Sequence edits in a minibinder against an Xcc1710-like domain

The target is an Xcc1710-like domain-containing protein from Pseudomonadota.

Target sequence: MKLQPDKSDVQSISGHGPGWVGVGSEKITKSVILSSRGERIDWPSRTFEDLNADHFARLAEVDAEVVIFGSGSRIRFPQAAWLRPLIARRIGIETMDTAAACRTYNILAHEGRNVAVALLIEQPA

Starting minibinder sequence: SALERLRRIGRSLVEQLRVEKELNGEDDEDDDGRPTAEQFKDFFREHFAKNYVLRELGVSFEAALEFLNREFFQ

Predicted complex (target, then binder):
């Protein structure tokens, strides 16, 4: 599945499915942060329940004005208190399921926005 | 449903705005730190990506704000 116009300089998500997200020809199976500025940062969390304030503090350090949080197979919201570092820096954050996050990130990145996406990629138990 | 998802999104945004007001020292005179409909509208507009999520739900920006205003501010 592709969500991109054919602009080669912006880091794009080339596909996604259960337990994986594609970047170029690579299939990523572990939770990851991607940015339109080209960053790719490990985001170690196996399940939504593993997430904590440190995960979201890390997002506040990424070079982005807007963060899309893909919460896995369904929409699930982080605790508002965890978002304090993002809010303090006036970084917008949107929560959606990971499939929607991939689509939204691609559109915003190709529009030239300074955007990052934090993708929770969960494996079946 | 789409309305259930919109309500949950709205709740999350209200809680985020409460945190913002606390960080700015503005949690004194309003209803227990609860944001106003106008503060919520401004907050939502600043975070442009939210308009794209609303398209995923099939709801206009104005319709979403009207619904959320009734749900959380009235």
């Amino acid at each position: 599945m592709k969500l991109q116009p054919d602009k080669s300089d912006v880091q794009s998500i080339s596909g996604h499915g259960p337990g994986w997200v594609g970047v170029g020809s690579e299939k990523i199976t572990k939770s990851v942060i991607l940015s339109s500025r080209g960053e790719r940062i490990d985001w170690p969390s196996r399940t939504f329940e593993d997430l904590n304030a440190d995960h979201f503090a890390r997002l506040a350090e990424v070079d982005a004005e807007v963060v899309i949080f893909g919460s896995g197979s369904r929409i699930r919201f982080p605790q508002a208190a965890w978002l304090r570092p993002l809010i303090a820096r006036r970084i917008g954050i949107e929560t959606m399921d990971t499939a929607a996050a991939c689509r939204t990130y691609n559109i915003l990145a190709h529009e030239g926005r300074n955007v990052a996406v934090a993708l929770l990629i969960e494996q079946p138990a | 449903s789409a309305l259930e998802r919109l309500r949950r999104i709205g709740r999350s945004l209200v809680e985020q705005l409460r945190v913002e007001k606390e960080l700015n020292g503005e949690d004194d005179e309003d209803d227990d730190g609860r944001p106003t409909a106008e503060q919520f509208k401004d907050f939502f507009r600043e975070h442009f990506a939210k308009n794209y999520v609303l398209r995923e739900l099939g709801v206009s920006f104005e319709a979403a704000l009207e619904f959320l205003n009734r749900e959380f501010f009235q």

All structures and outcomes described here are computed predictions, and none has been verified by measurement.

The first design carries S12Q and is predicted to bind more weakly than the starting baseline. Ser12, in the binder's first helix, rests against target Phe77. The glutamine variant cannot be placed reliably on the target, so its contacts offer no explanation, and the baseline stands.

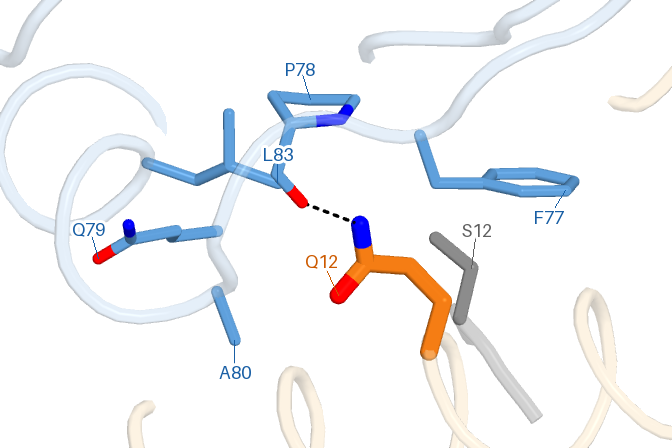
S12Q near target Phe77, Ala80 and Leu83, with the old side chain in gray, the new one in orange and target residues in blue. The close-ups each come from a single predicted structure, whose polar contacts are dashed; the description keeps to bonds found in a majority of the models.

The predicted effect of E20R is to strengthen binding. Binder Glu20, in helix 1, touches target Ile87 and forms a salt bridge with target Arg90. Arginine keeps the Ile87 contact but puts a positive charge beside Arg90, which alone should be unfavorable. Binder Asn51 and Val53 gain contact with target Glu94, so adjustments elsewhere may outweigh the lost bridge. E20R enters the baseline.

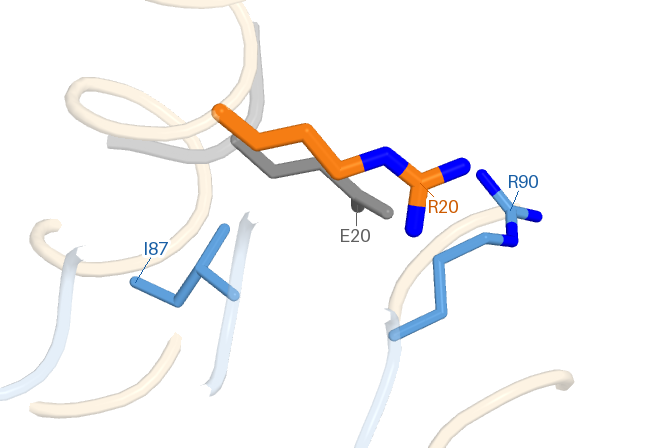
E20R with target Ile87 and Arg90.

Our calculations indicate that A2E is roughly neutral toward complex formation. Neither alanine nor glutamate at this position, at the start of helix 1, makes lasting contact with the target, which fits the outcome. The edit is not kept.

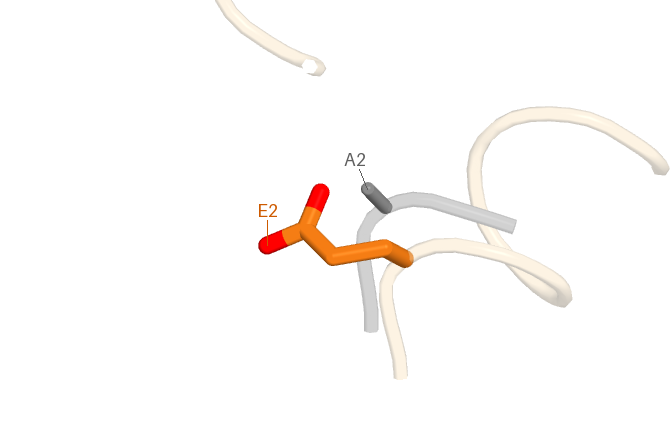
A2E, with no target residue close enough to show.

The design with L23Y is predicted to bind far more weakly than the baseline. Binder Leu23, in helix 1, sits against Arg84, Ile87 and Ala88 on a target helix. With tyrosine, no dependable binding arrangement emerges. The larger, rigid ring may not fit where leucine does, and Leu23 stays.

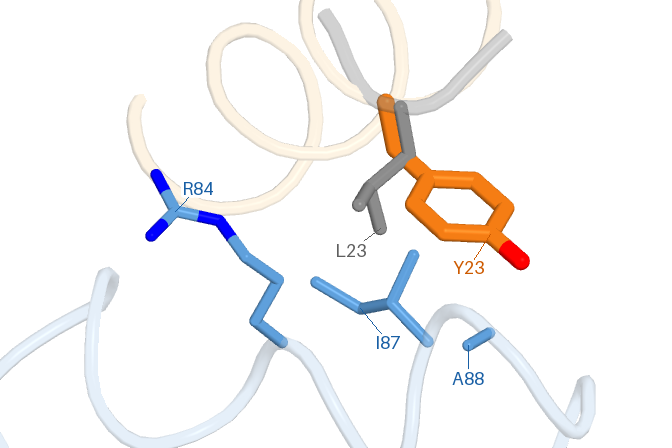
L23Y with target Arg84, Ile87 and Ala88.

What E15W does to modelled binding is weaken it greatly. Binder Glu15 only grazes target Ala80, and the placement of the tryptophan variant is uncertain. So slight a contact does not explain the loss, although a bulky indole at the edge of the interface could obstruct helix 1. Glu15 is retained.

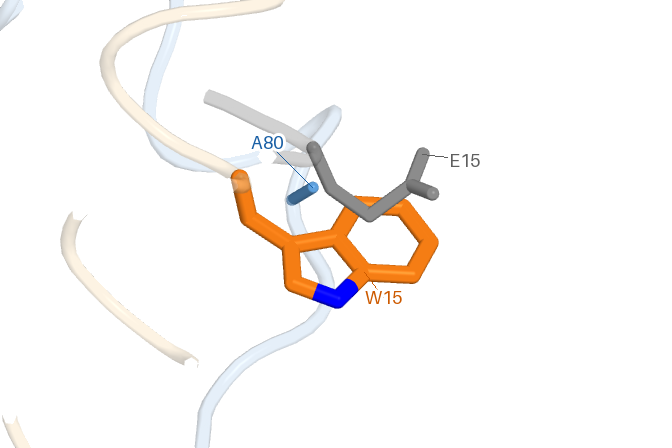
E15W with target Ala80.

Our calculations indicate that L17A favors complex formation. Neither residue at this helix 1 position steadily touches the target, so the effect is probably indirect, perhaps through the way the binder's helices settle together. Binder Glu46 gains contact with target Arg90, but binder Arg55 approaches the like-charged target Arg113, and binder Glu56 loses its salt bridge to target Arg103. These mixed changes leave the cause unclear. L17A joins E20R in the baseline.

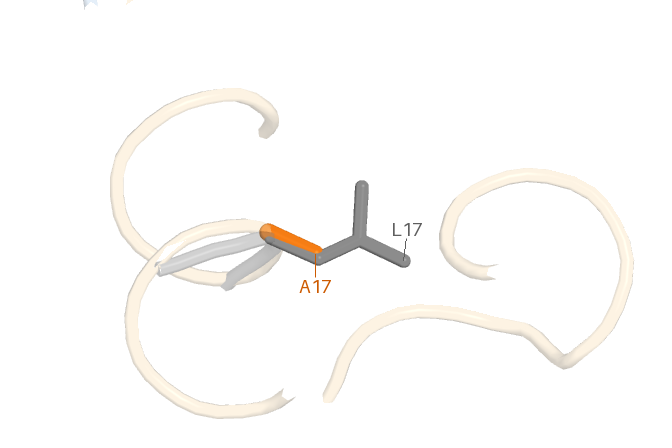
L17A, with no target residue near enough to draw.

With Q16L, the binder is expected to bind more weakly than the baseline. Binder Gln16 lies against target Leu83 and Ile87, and leucine keeps both while also reaching target Ala80. Binder Phe43 gains contact with target Ile87, while binder Glu46 leaves target Arg90. The added nonpolar contact brings no net benefit, suggesting that glutamine's unbranched shape or polar tip suits the site better. Gln16 stays.

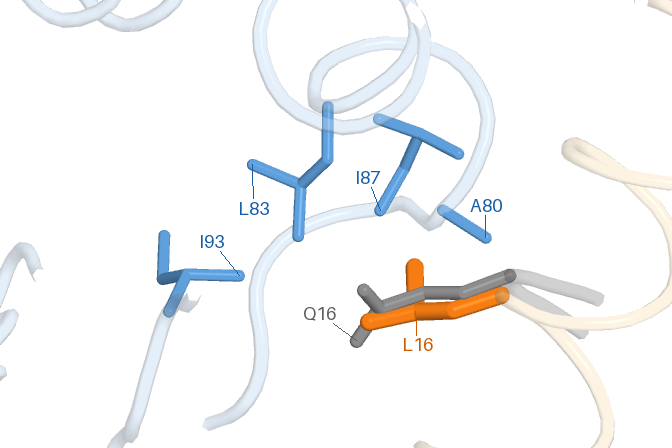
Q16L with target Ala80, Leu83, Ile87 and Ile93.

The computed effect of R20F is to weaken binding. Like binder Arg20, phenylalanine touches target Ile87 and Arg90, and it removes the pairing of like charges. However, the backbone hydrogen bond between binder Lys50 and target Arg113 disappears. A long, flexible side chain may matter more here than relief of repulsion, and Arg20 is kept.

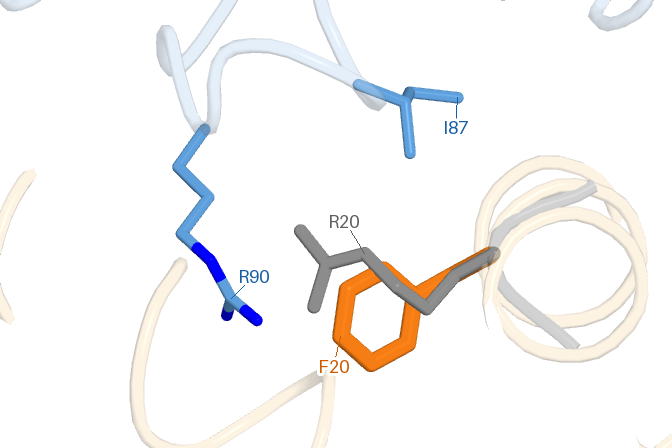
R20F with target Ile87 and Arg90.

Our calculations show N51S to be about neutral toward complex formation. Asn51, in the loop between binder helices 2 and 3, leans on target Glu94, whereas serine hydrogen bonds to it. One small polar residue appears able to replace the other. The baseline is unchanged.

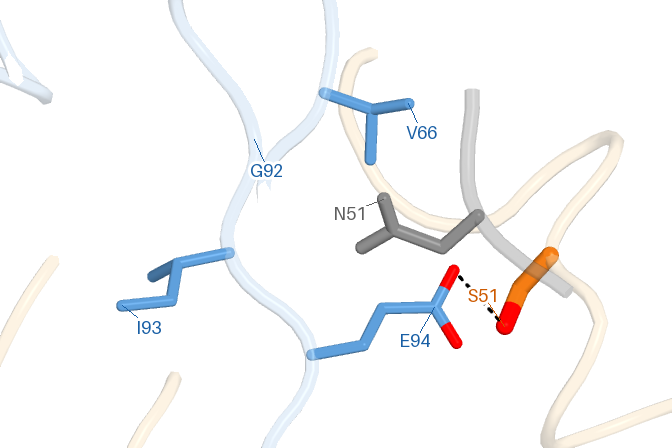
N51S with target Val66, Gly92, Ile93 and Glu94.

The I9M design is predicted to bind about as strongly as the baseline. Binder Ile9, in helix 1, contacts target Phe77, which methionine only brushes, and binder Val53 loses its packing against target Glu94. Close contact at position 9 seems to contribute little. The edit is not carried forward.

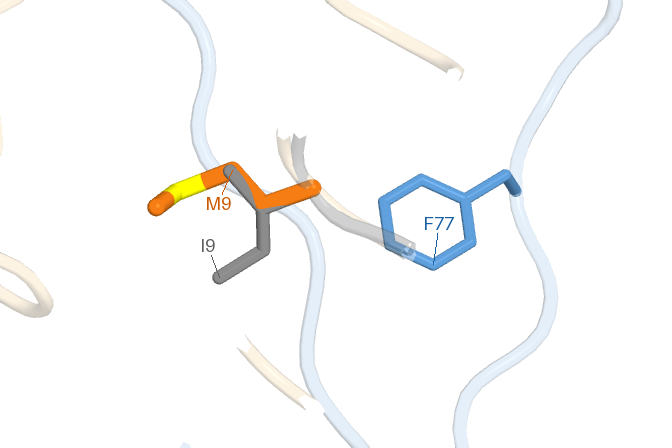
I9M with target Phe77.

What K50E does to predicted binding is weaken it. Lys50, in binder helix 2, hydrogen bonds to the backbone of target Arg90 and has a backbone hydrogen bond with target Arg113. Glutamate instead forms a salt bridge with Arg113 but lies near the negative target Glu111. Nearby contacts shift: binder His47 meets target Arg90, and binder Phe48 replaces Val53 in packing against target Glu94. The lost hydrogen bonds and new repulsion probably outweigh the bridge, and Lys50 stays.

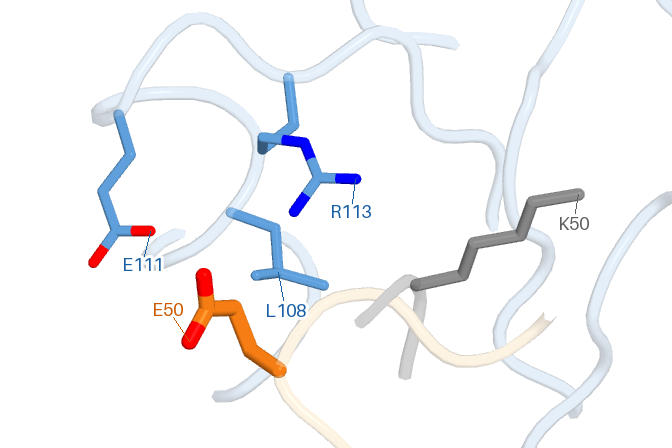
K50E with target Leu108, Glu111 and Arg113, the old binder superimposed on the new pose.

Our calculations indicate that V19S strongly disfavors complex formation. Binder Val19, in helix 1, nestles among target Ala80, Arg84 and Ile87, while serine reaches only Ile87. Binder Glu15 settles against Ala80, evidently without making up the difference. The small polar side chain likely leaves this largely nonpolar patch poorly covered. Val19 is retained.

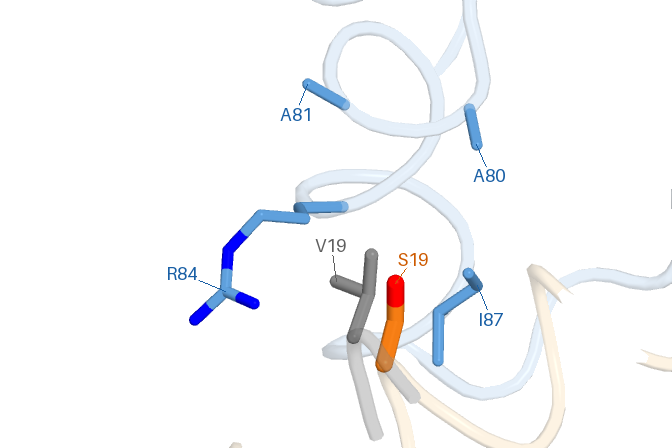
V19S with target Ala80, Ala81, Arg84 and Ile87.

The design carrying N51D is predicted to bind more weakly than the baseline. Aspartate touches target Glu94 as asparagine does, but brings two negative charges together. Binder Tyr52 and Val53 lose their backbone hydrogen bonds to Glu94, as does binder Lys50 to target Arg113. Since neutral serine is tolerated, repulsion probably dislodges this segment from the target strand. Asn51 stays.

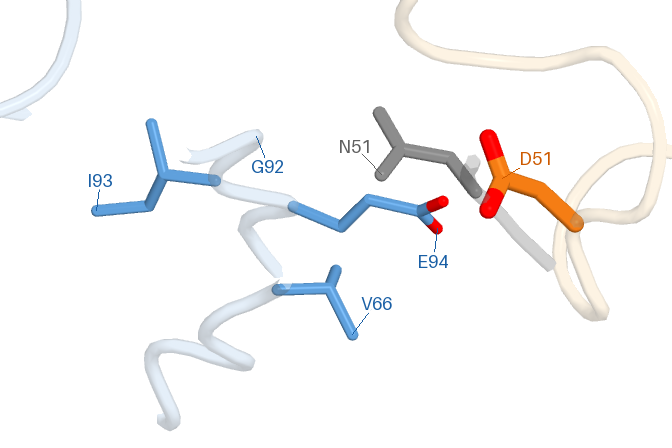
N51D with target Val66, Gly92, Ile93 and Glu94.

The modelled effect of Q16I is to weaken binding greatly. Isoleucine preserves glutamine's contacts with target Leu83 and Ile87, but binder Tyr52 leaves target Thr104 and Ile107 and hydrogen bonds to target Arg113. Binder Lys50 loses its backbone bond to Arg113, while binder Glu56 regains its salt bridge with target Arg103. Together with Q16L, this suggests that branching fits poorly here, especially next to the helix backbone. The edit is dropped.

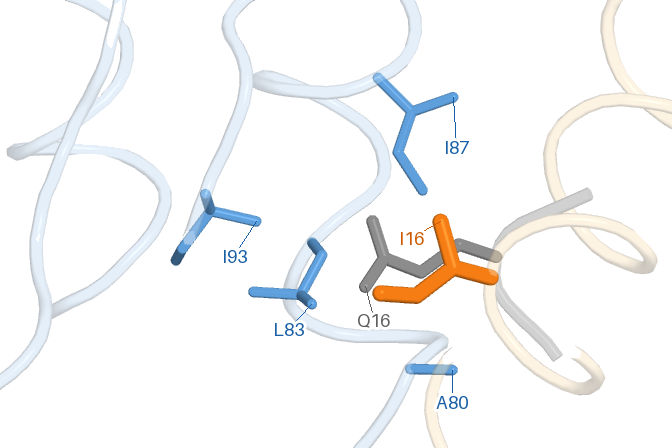
Q16I with target Ala80, Leu83, Ile87 and Ile93.

Our calculations indicate that I9Q leaves complex formation about as favorable as before. Glutamine keeps isoleucine's contact with target Phe77 and adds a hydrogen bond to the backbone of target Thr95. Losses elsewhere may offset this: binder Lys50 gives up its backbone bond to target Arg113, and binder Val53 its packing against target Glu94. Ile9 remains.

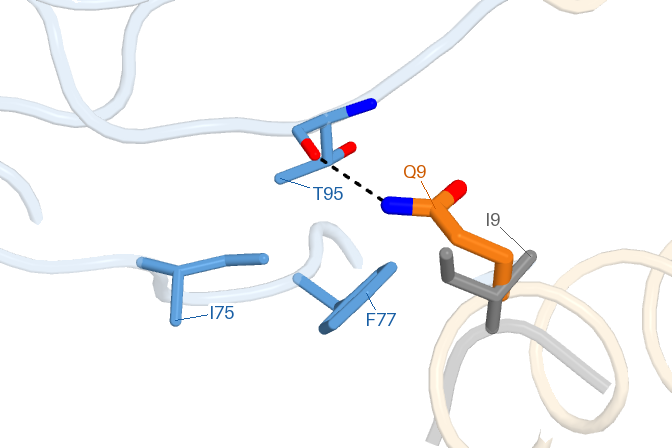
I9Q with target Ile75, Phe77 and Thr95.

Evaluated on the baseline containing E20R and L17A, S12Q gives a design predicted to bind more strongly. Both serine and glutamine touch target Phe77, while binder Lys50 and Val53 lose the same contacts as with I9Q. The longer side chain may cover the ring better, but the contacts do not explain the gain. Because the same edit scores worse in the starting sequence, any such benefit appears to depend on one or both earlier edits. S12Q is kept.

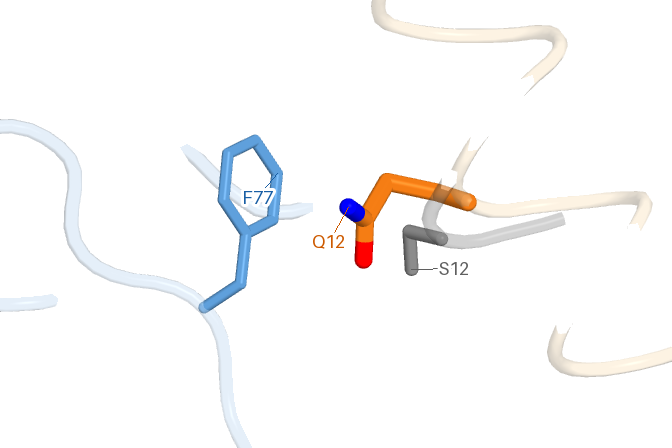
S12Q with target Phe77.

The best design combines S12Q, L17A and E20R and is predicted to bind far more strongly than the start, with a confidently modelled interface.

Final sequence: SALERLRRIGRQLVEQARVRKELNGEDDEDDDGRPTAEQFKDFFREHFAKNYVLRELGVSFEAALEFLNREFFQ

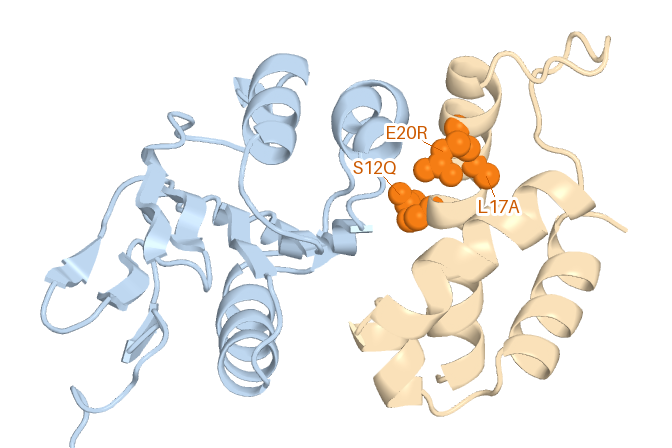
The whole final complex, with the target in pale blue, the binder in pale orange and the side chains changed by S12Q, L17A and E20R as orange spheres.

The predictions favor a binder whose first helix fits closely against the target helix running from Ala80 to Ala88. Binder Val19 and Leu23 supply aliphatic side chains of moderate size, position 16 prefers glutamine to leucine or isoleucine, and Glu22 pairs with target Arg84. Arginine is favored over glutamate or phenylalanine at binder position 20, and in the final model it hydrogen bonds to the backbone of target Ile87. Binder Arg8 and Gln12 cover target Phe77, with Gln12 favored alongside Ala17 and Arg20. Positions 2 and 9 tolerate the replacements tried.

At a second patch, the predictions favor lysine at binder position 50, a small neutral polar residue at 51, and backbone hydrogen bonds from Tyr52 and Val53 to target Glu94. Binder Tyr52 also rests on target Thr104, Ile107 and Leu108, while binder Glu46 and Arg55 form salt bridges with target Arg90 and Glu111, respectively. They disfavor large aromatic residues at binder positions 15 and 23, branched ones at 16, a small polar one at 19, and negative charge at 50 or 51.